An exposed β-strand poses a double chemical problem: its backbone needs hydrogen-bond partners, while the nonpolar side chains around it are best shielded from water. The target, a Zn-ribbon domain-containing OB-fold protein from Sphingomonas daechungensis, presented such a site to a 92-residue minibinder. All structures and binding effects described here were computed, not measured.

Target sequence: MGPEQQWREALGRGEFRLQRAIASGRVFFPPRVAEPGTGDRDWEWVSASGEGVVHSVTVVNPRPPEDAYAVVLVDLAEEVRVMSNVVGVAPNQIHIGMPVRATIRGRGTNAILLFEPA

Starting binder: QNPYFDPSAFRVFARFVRSDDGPTITVKVYMPEPDDDDGEEEPMVVTTRNPPDPNDGEDLAQIARLLARKAKDDAFAIVLRLALEALLKLAQ

The predicted pose of the binder on its target:
């Protein structure tokens, strides 16, 4: 079972995890077999704090009648970046530097990592 | 050989603006053949604030994964690909 499948199964149990290389102590994401830059295969799962800030906001206004939505890049406290969505606010209320917190919608194979205003 | 993914058939306009919050890219995508209808065509509009750095391997990897999953789905995948191309040109 590879790291991506392990990550998705943890998410399905309501657990947001990140990889941390044991030698360097560096956290990395998305799931990989080895630490980026070093190729070190000696890493461990750690629980993510879920705390972050919005780094980038892309608002998509489809052609009518479809509603607008936003895709964000979130900088986590662990110094990794995640692409996701912010729920609980309108797309035009999302701003650079906005504090956000991870939330998991659903369970099992339907679980989705999202963010909400902190 | 997927005819739904011919980006040259779309009329695409991109604008780069510097603002107090950093750079902004706006992309408008219009239907390829507006002349079949007598009404004005409304574009899909995508606005990216503080766009991903194309030289940042983490941002680029996340964009590539999104494009790979959604390249055949809808206009969202097309606009994300065009936004990435615009970011790459602006970074150079």
């Amino acid at each position: 079972m590879g790291p991506e499948q392990q990550w998705r199964e943890a998410l399905g149990r309501g657990e947001f995890r990140l990889q941390r290389a044991i030698a360097s102590g560096r956290v990395f994401f998305p799931p990989r077999v080895a630490e980026p830059g070093t190729g070190d295969r000696d890493w461990e799962w750690v629980s993510a704090s879920g705390e972050g800030v919005v780094h980038s906001v892309t608002v998509v206004n489809p052609r009518p009648p479809e509603d607008a939505y936003a895709v964000v890049l979130v900088d986590l406290a662990e110094e990794v970046r995640v692409m996701s969505n912010v729920v609980g606010v309108a797309p035009n209320q999302i701003h650079i530097g906005m504090p956000v917190r991870a939330t998991i919608r659903g369970r099992g194979t339907n679980a989705i990592l999202l963010f909400e205003p902190a | 050989q997927n005819p739904y993914f011919d980006p040259s058939a779309f009329r695409v306009f991109a604008r780069f603006v510097r603002s107090d919050d950093g750079p902004t890219i706006t992309v408008k995508v219009y239907m390829p053949e507006p002349d079949d209808d007598d009404g004005e065509e409304e574009p899909m509009v995508v606005t990216t604030r503080n766009p991903p750095d194309p030289n940042d391997g983490e941002d680029l990897a996340q964009i590539a994964r999104l494009l790979a999953r959604k390249a055949k789905d809808d206009a969202f995948a097309i606009v994300l690909r065009l936004a990435l191309e615009a970011l790459l040109k602006l970074a150079q």

The binder's third strand paired with the target's, joining the backbones of V45, T47 and R49 to target N61, V59 and V57. Its first helix lay against target M83. Below, residues belong to the binder unless marked as the target's. Each step was compared with the parent sequence, the best design so far, and only improvements were carried forward.

The first step, V45Q/T47D/D59I, changed two strand residues paired with target N61 and V59, and a helix residue salt-bridged to target R81. The predicted binding call was a large loss. No reliable complex emerged. Aspartate suits β-strands poorly, so T47D may have disturbed the pairing, although its effect was not isolated.

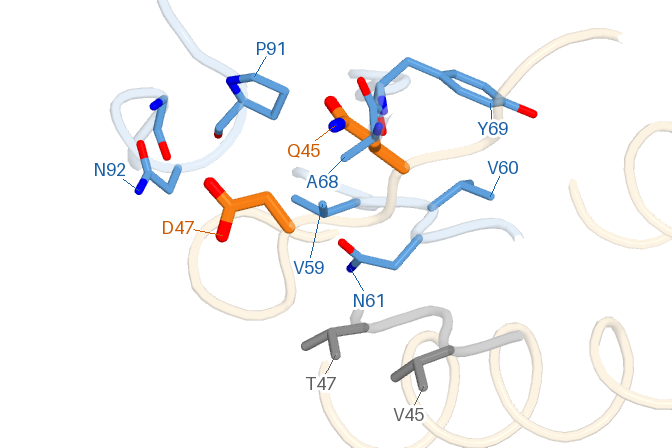
V45Q/T47D overlaid on the parent's pose near target V59 and N61, with old side chains gray, new ones orange and target residues blue. Each close-up shows one of several predicted models, with close polar atoms joined by dashes; the text counts only contacts that most of the models share.

N50Q/E58Q altered a loop residue touching target H55, S56 and I96, and a helix residue salt-bridged to target R32. The modelled binding verdict was roughly steady. Q50 rested against target S56 and Q58 had no lasting contact, suggesting that this salt bridge was dispensable. Neither mutation was kept.

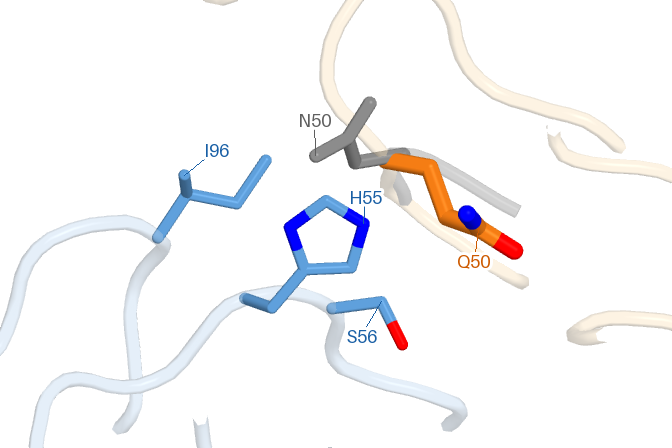
N50Q beside target H55, S56 and I96.

Q62N/L66H/F76H replaced two helix residues lying on target M83 and a second-helix residue without stable contact. Once these mutations were introduced, the predicted interaction strengthened, and the variant became the parent sequence. H66 spanned target V71 and M83, while N62 and H76 only grazed target M83 and E66, respectively. The flat imidazole ring may have covered the nonpolar patch better than leucine.

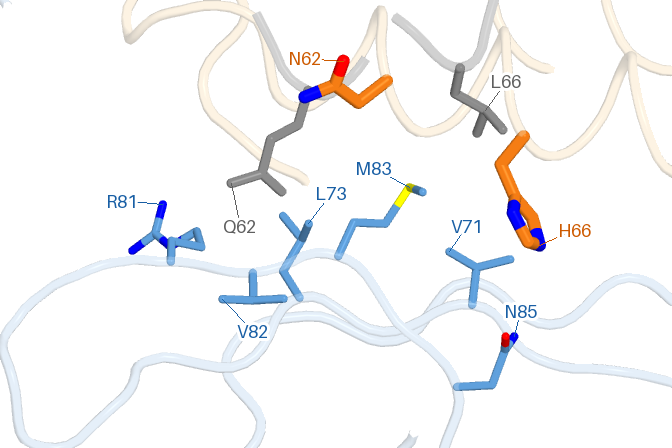
L66H and Q62N near target V71, R81 and M83.

In M31L/E42D/L67K, the original loop residues met target R63 (M31 only faintly), and helix residue L67 covered target V60 and Y69. Binding was modelled, and the result was a large loss relative to the parent sequence. The binder shifted, and K67 lost contact, although D42 formed a salt bridge with target R63. Replacing a nonpolar contact with a charge probably contributed.

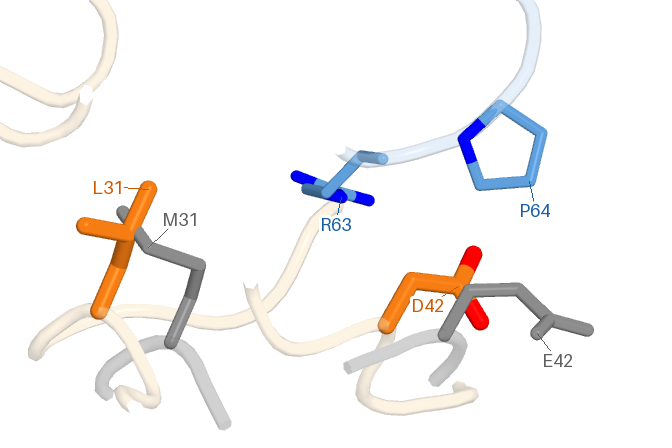
E42D and M31L near target R63 and P64.

E42D/N50P/L80F changed residues touching, in turn, target R63 and P64, target H55, S56 and I96, and target V60. Weaker binding was computed. P50, which cannot donate a hydrogen bond, lost the bonds to target H55 and S56, while F80 on the second helix merely brushed target V60 and Y69. Either change could have been costly.

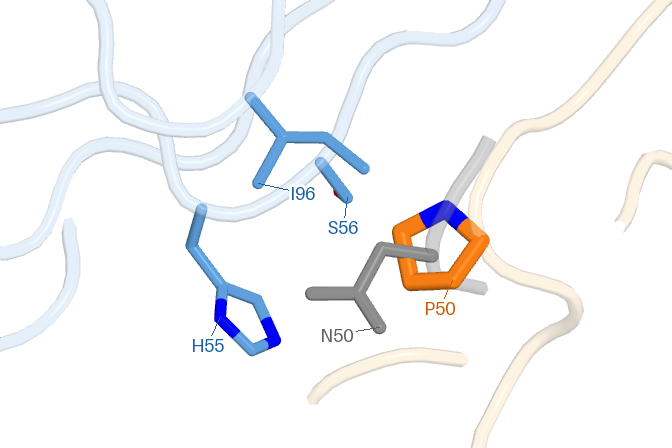
N50P beside target H55, S56 and I96.

T48N/R49M replaced strand residues that contacted target T58 and target S56, V57, I94 and I96, respectively. In this variant, the predicted interaction was greatly weakened. The binder could not be placed reliably, so no contacts explained the result, though asparagine's low strand propensity offered one possibility.

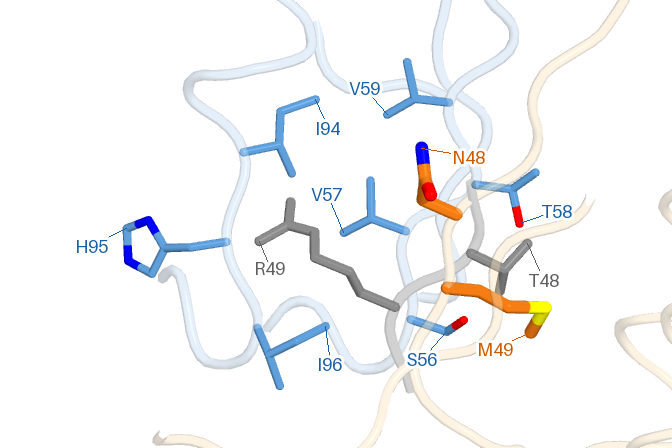
T48N/R49M overlaid on the parent's pose near target V57, T58 and I96.

N62E/I63K/L80N changed three helical residues: N62 grazed target M83, I63 lay on target L73, and L80 on target V60. The computed binding call was a large loss. No dependable pose was found, plausibly because two hydrophobic contacts had been given charged or polar side chains, which are costly to remove from water.

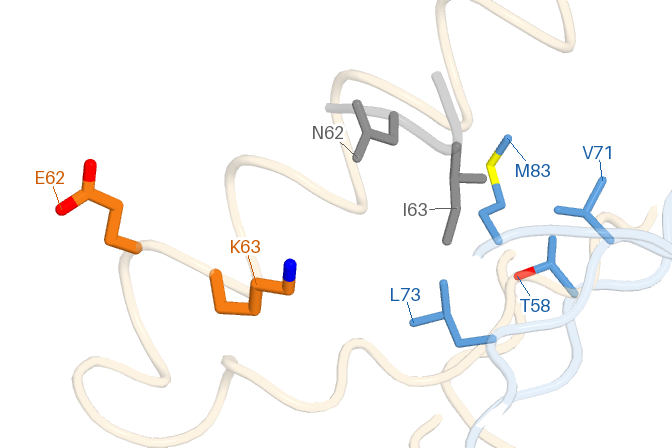
I63K and N62E overlaid on the parent's pose near target L73 and M83.

H66W/K70V altered helix residues resting on target V71 and M83, and on target Y69. By the predicted verdict, binding worsened. W66 kept the same partners, but both V70 and L67 lost target Y69. Valine was probably too short to reach the ring as lysine's long chain had.

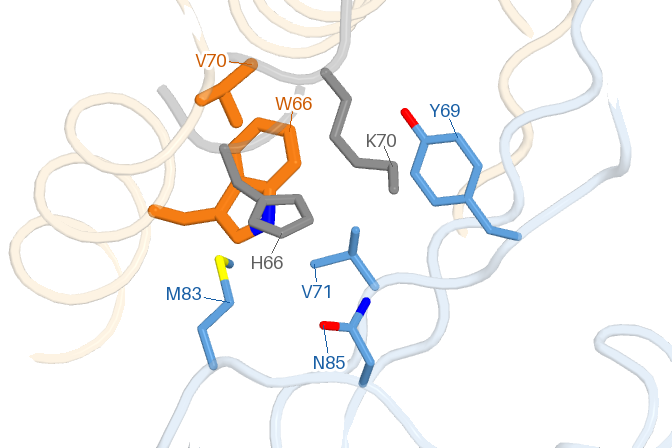
H66W/K70V near target Y69, V71 and M83.

K72R/L80R replaced a loop lysine salt-bridged to target E66 and the leucine on target V60. With both arginines introduced, the modelled interaction weakened. R72 held no stable contact, and R80 left target V60 to hydrogen-bond with target Y69. The new bond apparently did not repay what was lost.

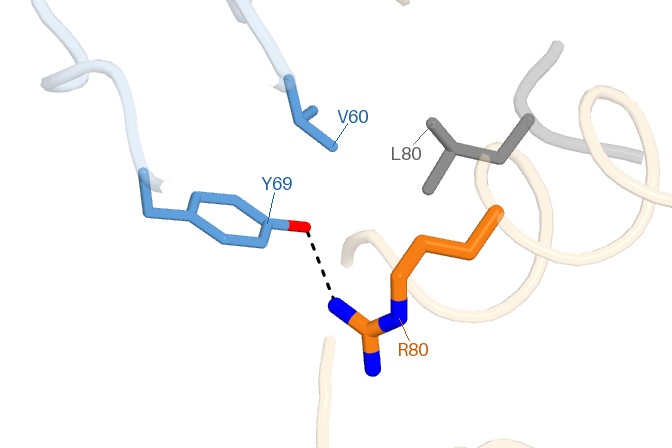
L80R near target V60 and Y69.

V46I/T48H/D59Q changed strand residues on target V60 and T58, and the helix aspartate touching target L73 and R81. When binding was computed, the result was a gain, and all three mutations entered the parent sequence. I46 still covered target V60, H48 hydrogen-bonded to target T58, and Q59 kept target L73 without the salt bridge to target R81. Larger strand side chains may have filled the interface better, or a neutral amide may have suited the neighboring leucine.

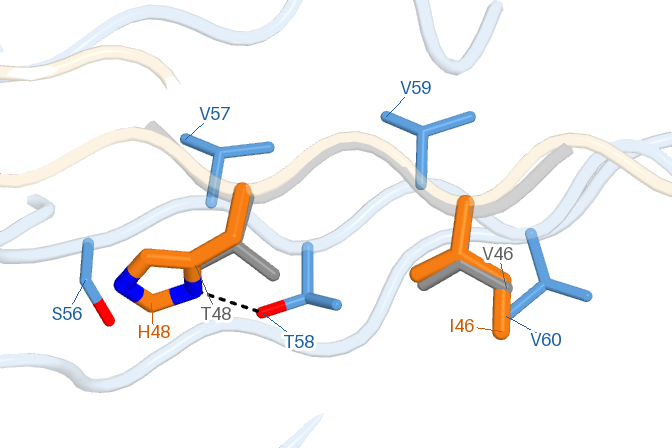
T48H and V46I against target T58 and V60.

H48F/N62E replaced the histidine bonded to target T58 and the asparagine grazing target M83. Tighter binding was computed, and both mutations were kept. F48 lay against target T58, and E62 settled onto target M83. Position 48 thus appeared not to need a hydrogen bond, and glutamate's extra methylene may have helped it reach the methionine.

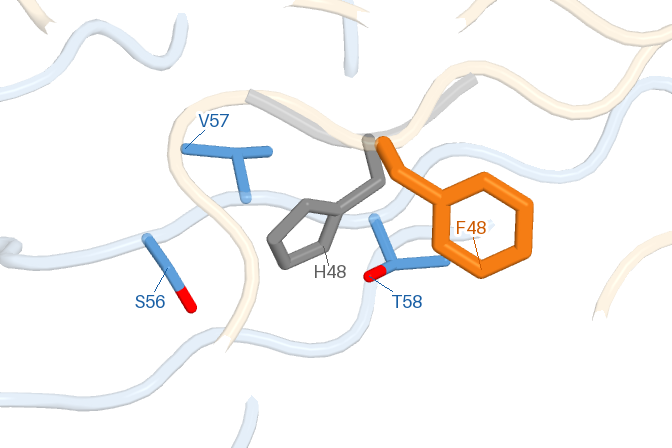
H48F beside target S56, V57 and T58.

E40P/M44S/R49F altered a loop residue with no lasting contact, a strand residue on target P62, and the arginine touching target V57 and I94. In this variant, the predicted interaction was approximately preserved, so the parent sequence stayed. F49 retained the backbone pairing and covered target V57, V59 and I96, while S44 bonded to the backbone of target R63. These contacts may have offset the lost hydrogen bond to target I94.

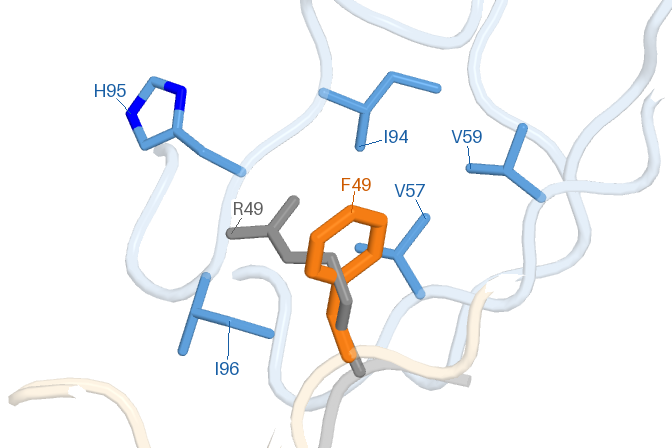
R49F among target V57, V59, I94 and I96.

In M44S/R69I/K72R, the original M44 lay on target P62, helix residue R69 brushed target M83, and K72 by then had no steady partner. The predicted call was a loss of binding. S44 only skimmed the target, I69 and R72 made no lasting contact, and I63 left target L73. Reduced packing, with nothing to compensate, was a plausible cause.

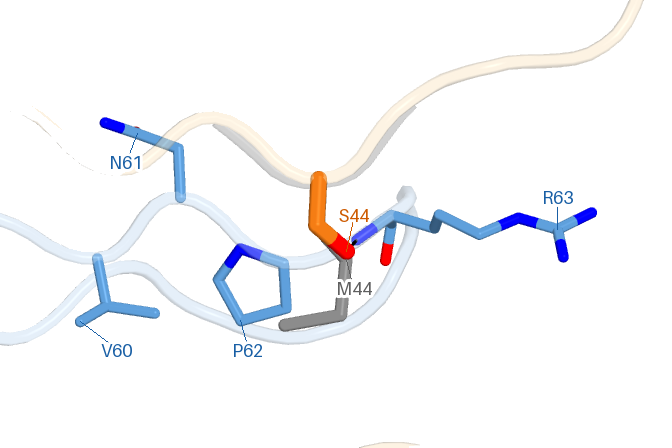
M44S near target N61, P62 and R63.

E42D/P43V/I46L changed two loop residues beside target R63 and the strand residue on target V60. The modelled verdict was sharply worsened binding. V43 gained a backbone bond to target R63, but D42 scarcely reached that residue, and L80 lost target V60 although L46 kept it. A shorter acid and the loss of strand-favoring β-branching may both have mattered.

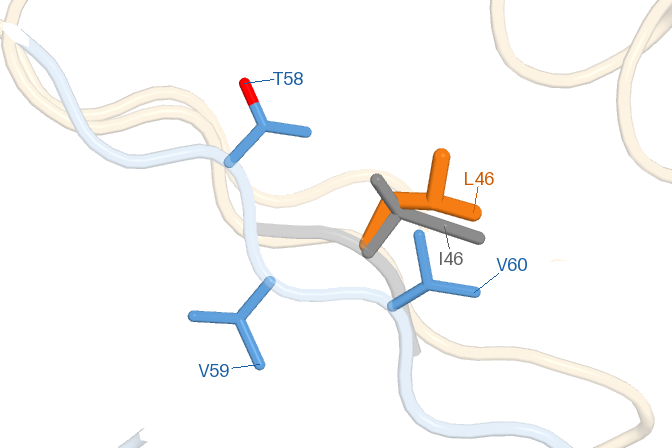
I46L beside target T58, V59 and V60.

R49E/N50A removed side chains hydrogen-bonded to the backbones of target I94 and H55. Once the pair was introduced, the predicted interaction weakened greatly. Strand pairing survived, but both bonds vanished and F48 moved from target T58 to S56. A carboxylate probably suited this corner of carbonyls and nonpolar groups less well than arginine or phenylalanine.

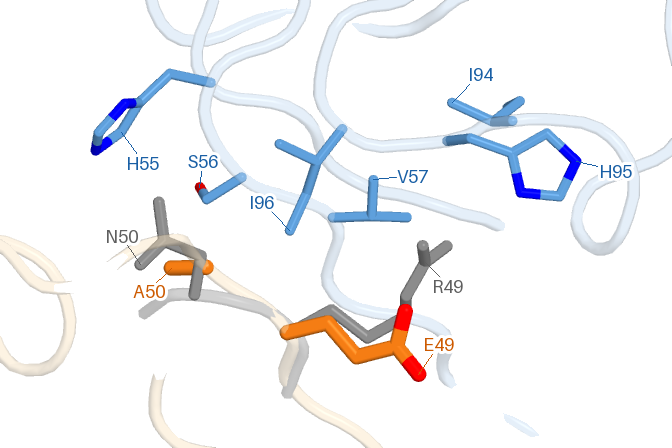
R49E/N50A near target H55, V57, I94 and I96.

E42D/P43Q/P51Y altered three loop residues: E42 lay against target R63, P43 grazed target N61 and R63, and P51 grazed target S56. Modelled binding showed a large loss relative to the parent sequence. D42 and Q43 made only glancing contacts, Y51 had no stable one, and Q59 lost a hydrogen bond to target R81. These changes hardly explained so large an effect, though removing two prolines may have loosened the loops.

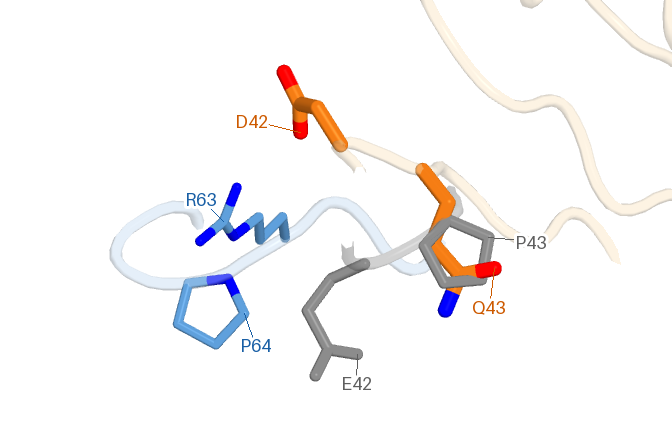
P43Q and E42D near target R63 and P64.

V45L/R49F/H66F changed strand residues paired with target N61 and V57, and the histidine on target V71 and M83. The computation gave weaker binding. Both pairings persisted, F49 again covered target V59 and I96, and F66 added target N85, while I63 lost target L73. The contacts offered no clear explanation.

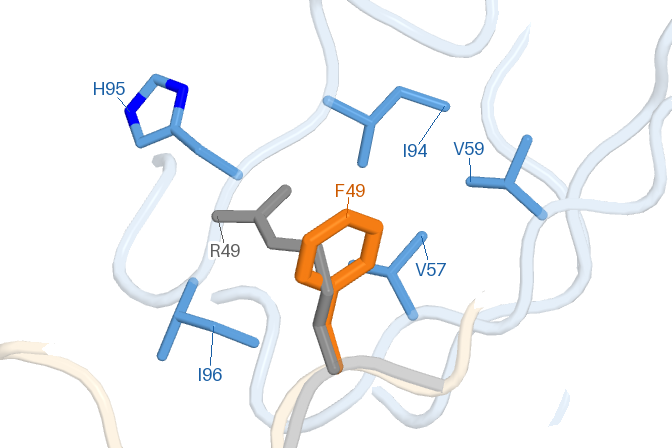
R49F beside target V57, V59 and I96.

The best design came from the H48F/N62E step. It carried V46I/T48F/D59Q/Q62E/L66H/F76H relative to the start and was predicted to bind far better, with a confidently modelled interface.

Final binder: QNPYFDPSAFRVFARFVRSDDGPTITVKVYMPEPDDDDGEEEPMVITFRNPPDPNDGEQLAEIARHLARKAKDDAHAIVLRLALEALLKLAQ

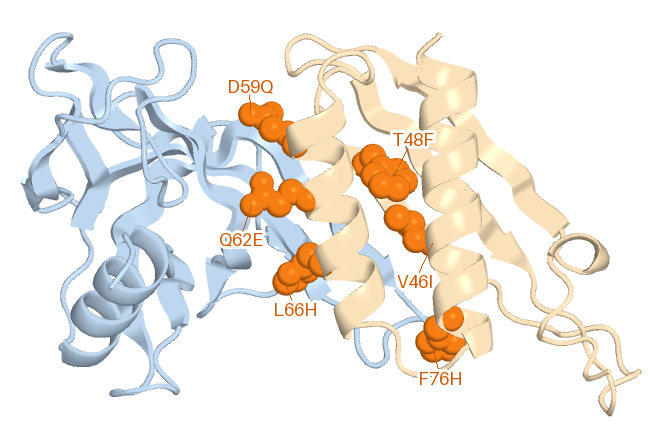
The final complex, with the target pale blue, the binder pale orange and side chains that differ from the start as orange spheres.

Overall, the predictions favored a strand paired through positions 45, 47 and 49 with target N61, V59 and V57, bearing isoleucine at 46 over target V60 and phenylalanine at 48 over target T58. R49 and N50 supplied hydrogen bonds to the target backbone. On the helices, they favored Q59 and I63 against target L73, E62 and H66 against target M83, L67 and K70 against target Y69, and L80 against target V60.

They disfavored variants with charged or polar replacements at 63, 67 or 80, poor strand formers at 47 or 48, an acid at 49, or no side-chain hydrogen-bond donor at 50. Every variant containing E42D also fared worse. Because mutations were always made in groups, each single-position preference remained an inference.